The target is the thiamine biosynthesis protein ThiS from Eubacteriales: MIQINGNEAMQADGMSIADYLQSEGYVLSHIAVERNEVIVSKKDYTDTRIQDGDVIEIVQFMGGG

The starting antibody Fv, numbered sequentially along each chain, is: VH: QVQLVQSGAEVKKPGASVKVSCKASGYKTRANVRHWVRQAPGQGLEWMGYIVNGIDELEYNQKFKDRVTMTRDTSTSTVYMELSSLRSEDTAVYYCARNDYNHNFMAYWGQGTLVTVSS VL: DVVMTQSPLSLPVTLGQPASISCRSSQSLLNSNGINYLHWFQQRPGQSPRRLIYKASNRFSGVPDRFSGSGSGTDFTLKISRVEAEDVGVYYCSQNFETEITFGGGTKVEIK

In silico complex, binder last:
């Protein structure tokens, strides 16, 4: 099972973090990603793949506009 | 059950500084946004800025940028707001607030810290 | 800065009757994904503010369903279908569409 922000997200299996964030419409400069309790550096978003068992938190710190 | 516990009330003289703390507990993620919002007696809410615990991101309201400093101690999930060059109009209750797990804006609020600036 | 204007400033209501609070923004709070970045908070006397409604119309968990939010763009409304004694307090709208977060001036709800 994959959890993103507390919700099951098996559709994300195998996607890069970058591709997932884009598909969900996040503005990358407005968020931070924590994967399995570790902050993922933005430079690693394209090379980090979401996989079964991941618990991901997408933290939005800037306004939505 | 996220809890935000702030440091106690302060009495300060004009020209001094105050540093208010806000400790979060009951949440497992490391990165979290902490906002600071103040409320002068009988007045509305005024946003001062945010700092993110766990990463190097912060933003100040331009009104306060020359007098406010926000810092963090990630190991204790504590953030700090320091306001310098205090004036009588800085007398207010200072709140911390944070977004929740689902990004919902300012879902949790601390109990508030009264800062009184008087001669 | 986005200016948030609430009306009325004071709203005396009879217990059991509806209440309606208006919030207007100086610019649209609707983003390209159809989301309004407008939120409502309640501050009971002597208490910290607490969450009510996020993204214009969504109730936070634990908020009674007599509270509802509506509106889009620049015009938003908070309604209480039947006011109860515990609903006394000041209600604030807020926007986080822009980085500079702003609040409305508040609407004080009281029982008459």
């Amino acid at each position: 099972m994959i959890q993103i922000n507390g919700n099951e997200a098996m559709q994300a299996d195998g996607m890069s973090i970058a591709d997932y964030l884009q598909s969900e419409g996040y503005v990358l400069s407005h968020i931070a990603v924590e994967r399995n309790e570790v902050i993922v550096s933005k430079k690693d978003y394209t090379d980090t793949r979401i996989q079964d068992g991941d618990v991901i938190e997408i933290v939005q710190f800037m306004g939505g506009g | 059950q996220v809890q935000l516990v702030q440091s106690g009330a302060e009495v300060k003289k004009p020209g001094a500084s105050v540093k208010v703390s806000c400790k979060a507990s009951g949440y497992k993620t490391r990165a979290n946004v902490r906002h600071w919002v103040r409320q002068a007696p009988g007045q509305g809410l005024e946003w001062m800025g945010y700092i993110v615990n766990g990463i190097d991101e912060l933003e100040y309201n331009q009104k306060f940028k020359d007098r406010v400093t926000m810092t963090r101690d990630t190991s204790t999930s504590t953030v700090y707001m320091e306001l310098s060059s205090l004036r009588s109009e800085d007398t207010a209750v200072y709140y911390c607030a944070r977004n929740d797990y689902n990004h919902n804006f300012m879902a949790y609020w601390g109990q508030g810290t009264l800062v009184t600036v008087s001669s | 800065d986005v200016v948030m204007t609430q009306s009325p400033l004071s709203l005396p209501v009879t217990l059991g009757q509806p209440a309606s609070i208006s919030c207007r923004s100086s610019q649209s709070l609707l983003n390209s994904n159809g989301i309004n970045y407008l939120h409502w908070f309640q501050q009971r006397p002597g208490q910290s503010p607490r969450r009510l409604i996020y993204k214009a119309s969504n109730r936070f968990s634990g908020v009674p369903d007599r509270f509802s939010g509506s509106g889009s763009g620049t015009d938003f409304t908070l309604k209480i279908s039947r006011v109860e004694a515990e609903d006394v307090g000041v209600y604030y709208c807020s926007q986080n569409f822009e980085t500079e977060i702003t609040f409305g001036g508040g609407t004080k709800v009281e029982i008459k």

Every structure and binding effect here is a model's prediction, presumably a reasonable guess but never a measurement.

## Mutant 1: CDR-H1 and CDR-L3

VH Arg30 to Gln, VH Asn32 to Tyr, VL Phe97 to Ile and VL Thr99 to Lys together underperform the starting design in silico. Originally, VH Arg30 makes a backbone hydrogen bond with ThiS Glu34, while VL Phe97 and Thr99 rest against the target's Gly65 and Met62. The mutant cannot be placed reliably, so there are no new contacts to explain the drop.

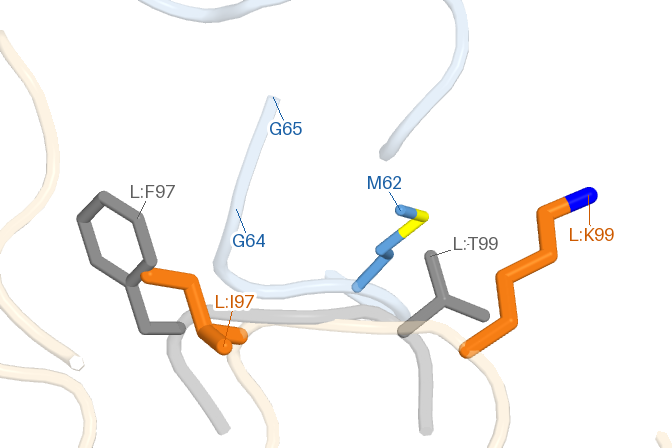
VL Phe97 to Ile and Thr99 to Lys near ThiS Met62, Gly64 and Gly65, with old side chains gray, new ones orange and target residues blue. Dashes in these pictures mark polar contacts in a single prediction; some don't hold up in repeat predictions, and the text doesn't count them.

## Mutant 2: larger in VH, polar in VL

With VH Ala31 to Val, VH Val33 to Trp, VL Tyr37 to Gln and VL Phe97 to Asn, predicted affinity is lower. Again the binding mode is uncertain. Tryptophan may crowd ThiS Phe61, which VH Val33 touches, and the VL mutations remove rings that lie against the target's Gly64 and Gly65.

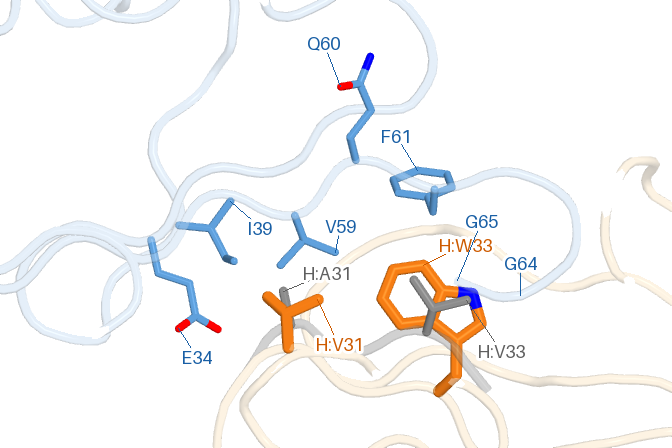
VH Val33 to Trp and Ala31 to Val, with ThiS Glu34, Val59 and Phe61.

## Mutant 3: a hydroxyl in CDR-L3

VL Phe97 to Tyr alone leaves predicted affinity about level, and the starting design remains the incumbent. Phenylalanine touches ThiS Gly65 and bonds to it backbone to backbone, whereas tyrosine settles against ThiS Gly64. The trade appears roughly even.

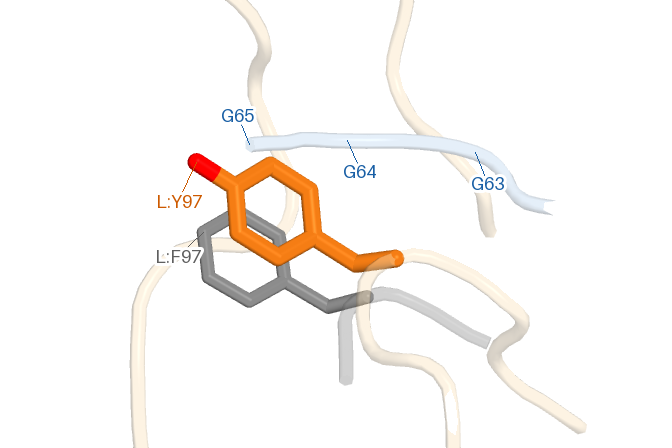
VL Phe97 to Tyr beside ThiS Gly63, Gly64 and Gly65.

## Mutant 4: CDR-H1 and VL 97

Combining VH Thr29 to Ser, Arg30 to Ile and Ala31 to Leu with VL Phe97 to Tyr improves the modelled interface. This becomes the incumbent.

VH Ala31 rested only against ThiS Val59. Leucine spreads across the target's Ala32, Val33, Glu34 and Val59, keeping the backbone bond to Glu34. VH Ile30 keeps its own backbone bond and adds contact with ThiS Ile39, while VH Ser29 trades contact with ThiS Glu57 for a hydrogen bond to Glu34. VL Tyr97 now bonds to the backbones of both ThiS Gly64 and Gly65.

Since the tyrosine was neutral alone, the VH mutations probably drive the gain, plausibly by covering more nonpolar surface.

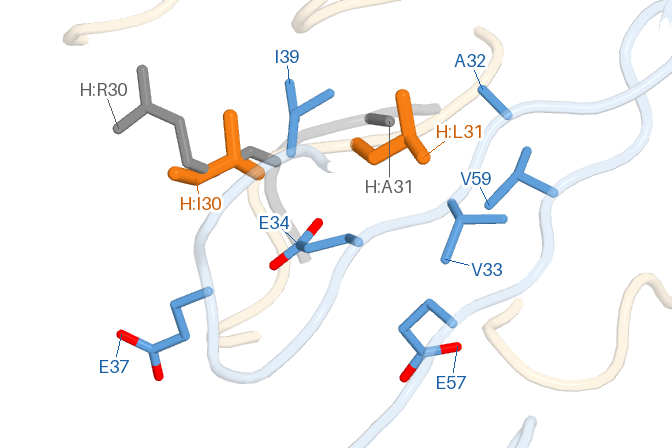
VH Ala31 to Leu and Arg30 to Ile, with ThiS Ala32, Val33, Glu34, Ile39 and Val59.

## Mutant 5: two arginines and a tryptophan

VH Asn102 to Arg, VL Tyr37 to Trp and VL Ile101 to Arg outperform the incumbent in silico, and all are carried forward. VH Asn102 only grazed the target, but arginine reaches the backbone of ThiS Asn5. VL Trp37 keeps the old contact with ThiS Gly64 and adds a hydrogen bond to its backbone. VL Arg101 bonds to the backbone of ThiS Phe61, where isoleucine had no lasting contact. The unchanged VH Asn104 also engages the target's Gln60 and Met62.

Exposed loop carbonyls need hydrogen bond donors, which these side chains can supply, though none is tested alone.

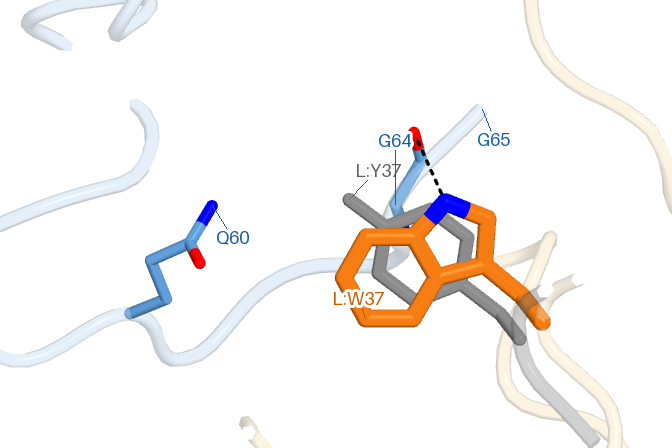
VL Tyr37 to Trp beside ThiS Gln60, Gly64 and Gly65.

## Mutant 6: moving rings around

The modelled interface deteriorates sharply with VH Leu31 to Tyr, VL Tyr97 to Leu and VL Arg101 to Tyr. No dependable pose emerges. Tyrosine may fit poorly on the patch VH Leu31 covers, and the arginine that bonds to ThiS Phe61 is gone.

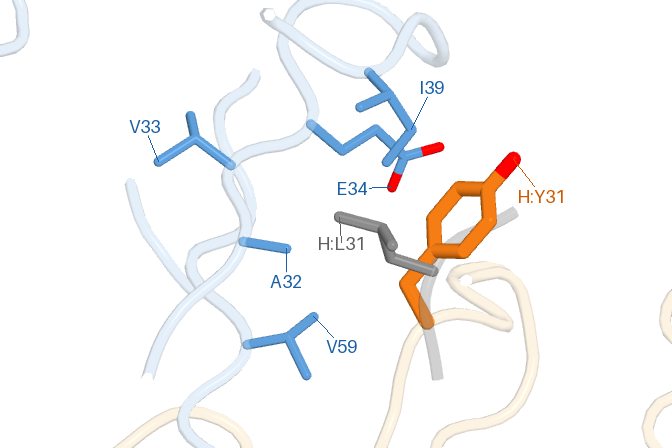
VH Leu31 to Tyr, with ThiS Ala32, Val33, Glu34, Ile39 and Val59.

## Mutant 7: valine in CDR-H2

On its own, VH Tyr50 to Val lowers predicted affinity. The tyrosine lies against ThiS Phe61, which valine hardly reaches. That exposed ring seems to need a large partner here.

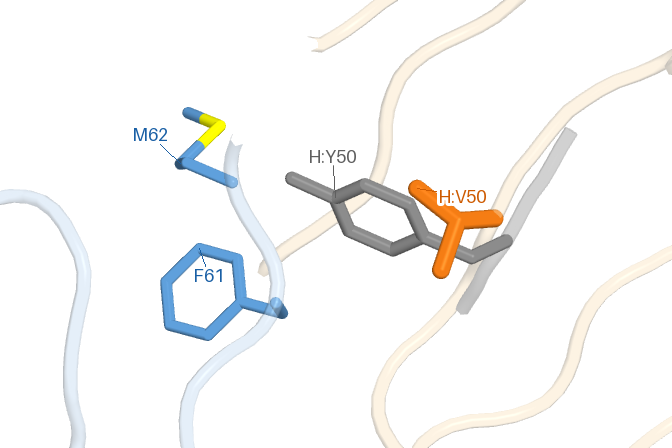
VH Tyr50 to Val near ThiS Phe61 and Met62.

## Mutant 8: across three loops

A mutant carrying VH Ile30 to Ser, Leu31 to Phe and Ile55 to Val, plus VL Tyr97 to Arg, underperforms in silico. VH positions 30 and 31 both lose their backbone bonds to ThiS Glu34, although phenylalanine covers much of leucine's patch. VH Val55 still touches ThiS Ile39, and VL Arg97 preserves the tyrosine's contacts. Loosened CDR-H1 is a likely cause, though VL Trp37 also loses its bond to ThiS Gly64.

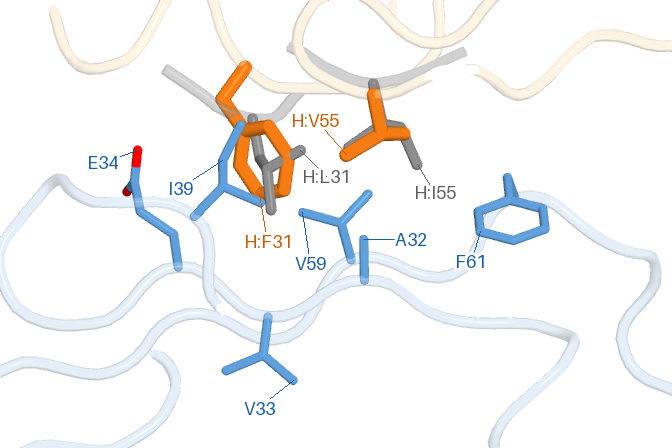
VH Leu31 to Phe and Ile55 to Val, with ThiS Glu34, Ile39, Val59 and Phe61.

## Mutant 9: VH 33 and both CDR3 loops

VH Val33 to Ile, VH Asn104 to Ser, VL Thr99 to Lys and VL Arg101 to Val leave predicted affinity essentially unchanged, so the incumbent stays. The last three give up hydrogen bonds to the backbones of ThiS Met62, Gly63 and Phe61, respectively. VH Ile33, however, touches ThiS Val59 as well as Phe61, and VH Ile55 regains contact with Phe61. Extra nonpolar contact may offset the lost bonds.

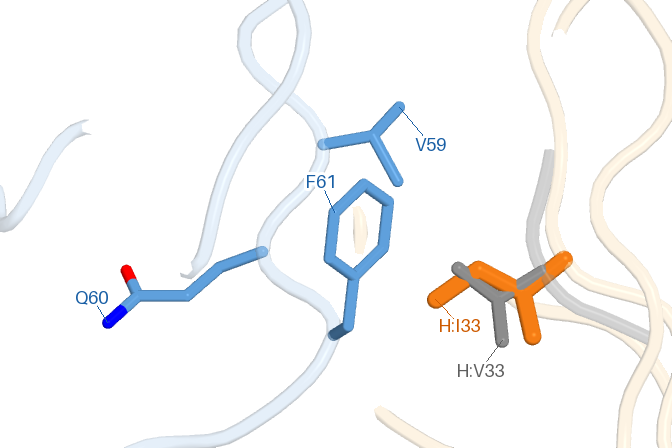
VH Val33 to Ile beside ThiS Val59, Gln60 and Phe61.

## Mutant 10: beta branches and an acid

Predicted affinity is much lower with VH Ile30 to Thr, Leu31 to Val and Asn104 to Asp. VH Val31 retains ThiS Ile39 and Val59 but lets go of Ala32, Val33 and Glu34. VL Tyr97 and Thr99 also lose bonds to the target's glycine tail. There are gains: VH Thr30 adds a bond to ThiS Glu34, VH Asp104 touches ThiS Gln60 through Met62, and VH Arg102 forms a salt bridge with ThiS Glu57. Apparently these cannot make up for the losses.

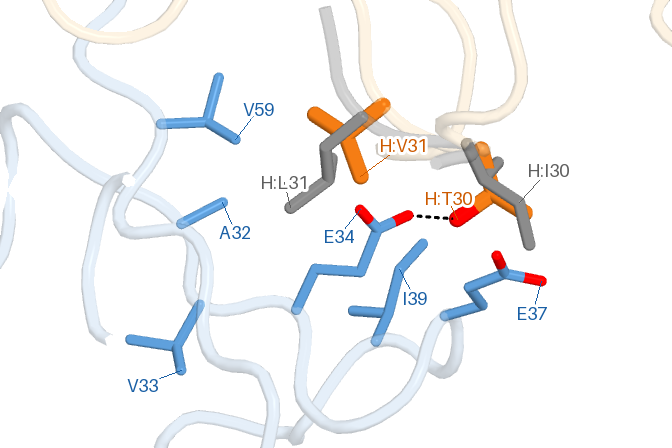
VH Leu31 to Val and Ile30 to Thr, with ThiS Ala32, Val33, Glu34, Ile39 and Val59.

## Mutant 11: three similar swaps and a ring

VH Tyr50 to Phe, Val52 to Ile and Arg102 to Lys, joined by VL Asn96 to Tyr, fall far short of the incumbent in silico. VH Phe50 and Ile52 still meet ThiS Phe61, but lysine loses arginine's bond to ThiS Asn5. The backbone bond from VL 96 moves from ThiS Gly64 to Gly63, suggesting a displaced tail. VH Val33 also slips off Phe61, and the blame cannot be divided.

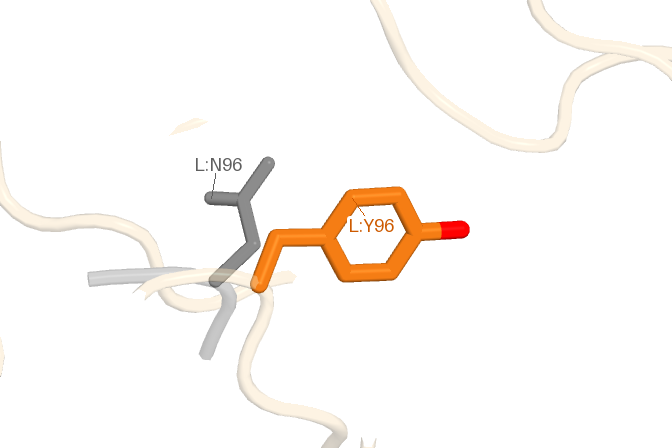
VL Asn96 to Tyr, with no target residue close enough to be drawn.

## Mutant 12: a large ring and polar swaps

After VH Leu31 to Trp, VH Gly54 to Asp, VL Tyr97 to Asn and VL Glu98 to Gln, the modelled interface deteriorates badly. The model finds no convincing placement. VH Gly54 and VL Glu98 were marginal contacts, so suspicion falls mainly on the other two mutations, particularly a bulky indole replacing leucine.

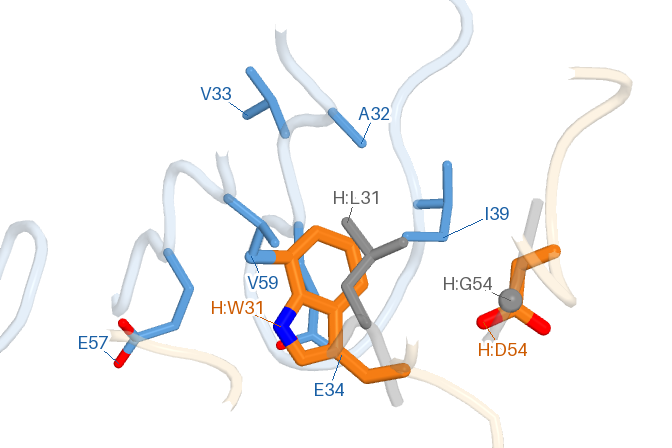
VH Leu31 to Trp and Gly54 to Asp, with ThiS Ala32, Glu34, Ile39 and Val59.

## Mutant 13: all three VH loops

VH Leu31 to Asn, Tyr50 to Val, Ile55 to Trp and Asn104 to Lys give far lower predicted affinity. The pose shifts, and VH Asn31 keeps only ThiS Ile39 from leucine's patch. VH Val50 and Lys104 disengage, while VH Trp55 leaves ThiS Ile39 for Ile31, Ala32 and Phe61. New salt bridges to the target's Lys42 and Lys43 seem a poor exchange for the original packing.

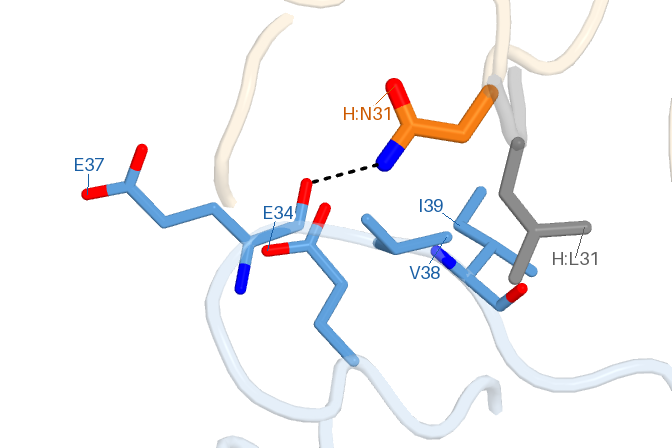
VH Leu31 to Asn near ThiS Glu34, Glu37, Val38 and Ile39, with the old binder laid onto the new pose.

## Mutant 14: an amide in CDR-H3

The single mutation VH Tyr101 to Asn raises predicted affinity and gives a new incumbent. Tyrosine merely leaned on ThiS Glu57, whereas asparagine hydrogen bonds to it and touches ThiS Val59. A compact donor plausibly suits the carboxylate better than a bulky ring. Next door, VH Arg102 switches its bond from ThiS Asn5 to Asn7, and VH Asn99 releases the backbone of ThiS Gln60.

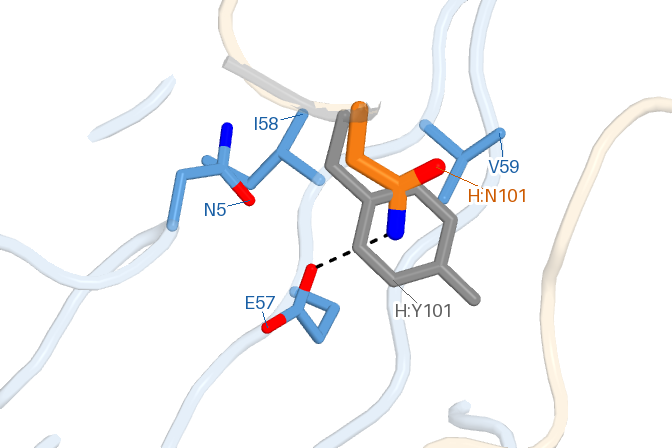
VH Tyr101 to Asn, with ThiS Asn5, Glu57, Ile58 and Val59.

## Mutant 15: serine in CDR-H3

VH Asn104 to Ser underperforms in silico. Asparagine sits against ThiS Gln60, which the shorter serine only brushes. The bonds from VH Asn101 to ThiS Glu57 and from VH Arg102 to ThiS Asn7 also disappear, so Asn104 may help position the loop. The same mutation was tolerated in mutant 9, but with other changes and before VH Asn101 arrived.

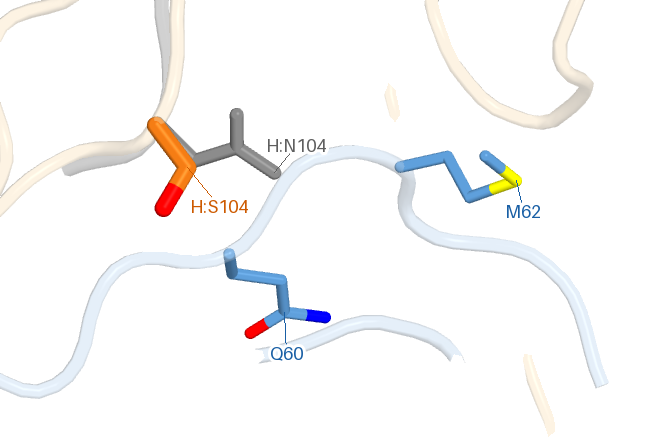
VH Asn104 to Ser near ThiS Gln60 and Met62.

## Mutant 16: two leucines and a serine

With VH Asn104 to Leu, VL Trp37 to Leu and VL Arg101 to Ser, the modelled interface deteriorates greatly. VH Leu104 loses ThiS Gln60, and VL Ser101 no longer reaches ThiS Phe61. VL Leu37 touches ThiS Gly63 but has no side-chain donor to replace tryptophan's bond to Gly64. Losing these holds together probably loosens the tail.

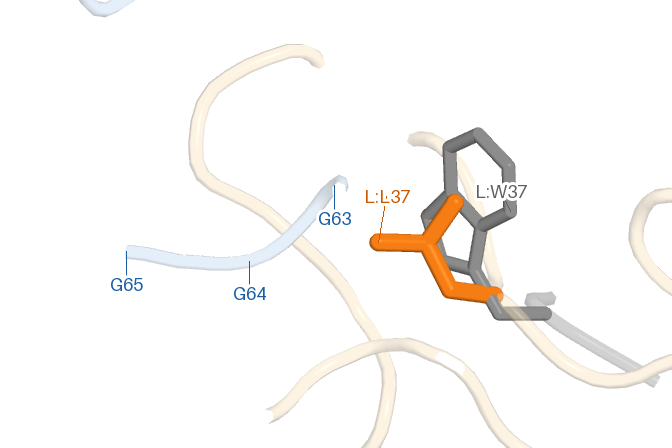
VL Trp37 to Leu beside ThiS Gly63, Gly64 and Gly65.

## The resulting design

Mutant 14 is the best overall, with a confidently modelled interface and far higher predicted affinity than the start. It carries VH Ser29, Ile30, Leu31, Asn101 and Arg102, and VL Trp37, Tyr97 and Arg101.

Its sequence is: VH: QVQLVQSGAEVKKPGASVKVSCKASGYKSILNVRHWVRQAPGQGLEWMGYIVNGIDELEYNQKFKDRVTMTRDTSTSTVYMELSSLRSEDTAVYYCARNDNRHNFMAYWGQGTLVTVSS VL: DVVMTQSPLSLPVTLGQPASISCRSSQSLLNSNGINWLHWFQQRPGQSPRRLIYKASNRFSGVPDRFSGSGSGTDFTLKISRVEAEDVGVYYCSQNYETERTFGGGTKVEIK

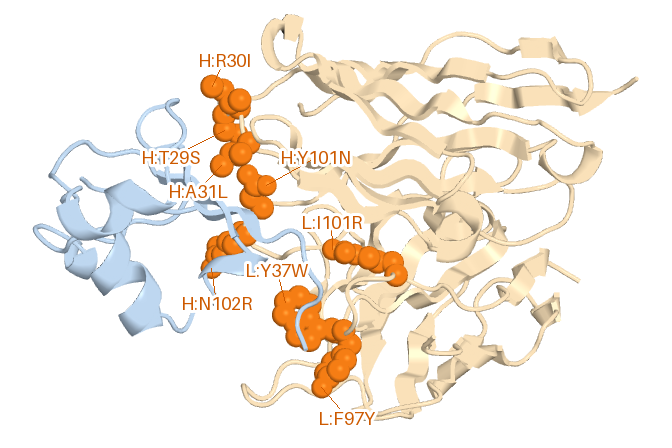
The whole final complex, with ThiS pale blue, the binder pale orange and side chains that differ from the start as orange spheres.

## What ThiS wants from a binder

The predictions favor leucine at VH 31, covering the target's Ala32, Val33, Ile39 and Val59, with backbone bonds from VH 30 and 31 to ThiS Glu34. Every mutant replacing that leucine fares worse, though always alongside other mutations. ThiS Phe61 is best modelled among nonpolar side chains at VH 33 and 52 and a ring at VH 50.

Along the target's polar surface, the predictions favor hydrogen bond donors: VH Asn101 at ThiS Glu57, VH Arg102 near ThiS Asn7, and VL Arg101 at the Phe61 backbone. The glycine tail is held largely through its backbone, by VL Trp37 and positions 96, 97 and 99.

They argue against shortening VH Tyr50 or Asn104, stripping several donors from around the tail without compensation, and giving up the CDR-H1 packing for salt bridges elsewhere.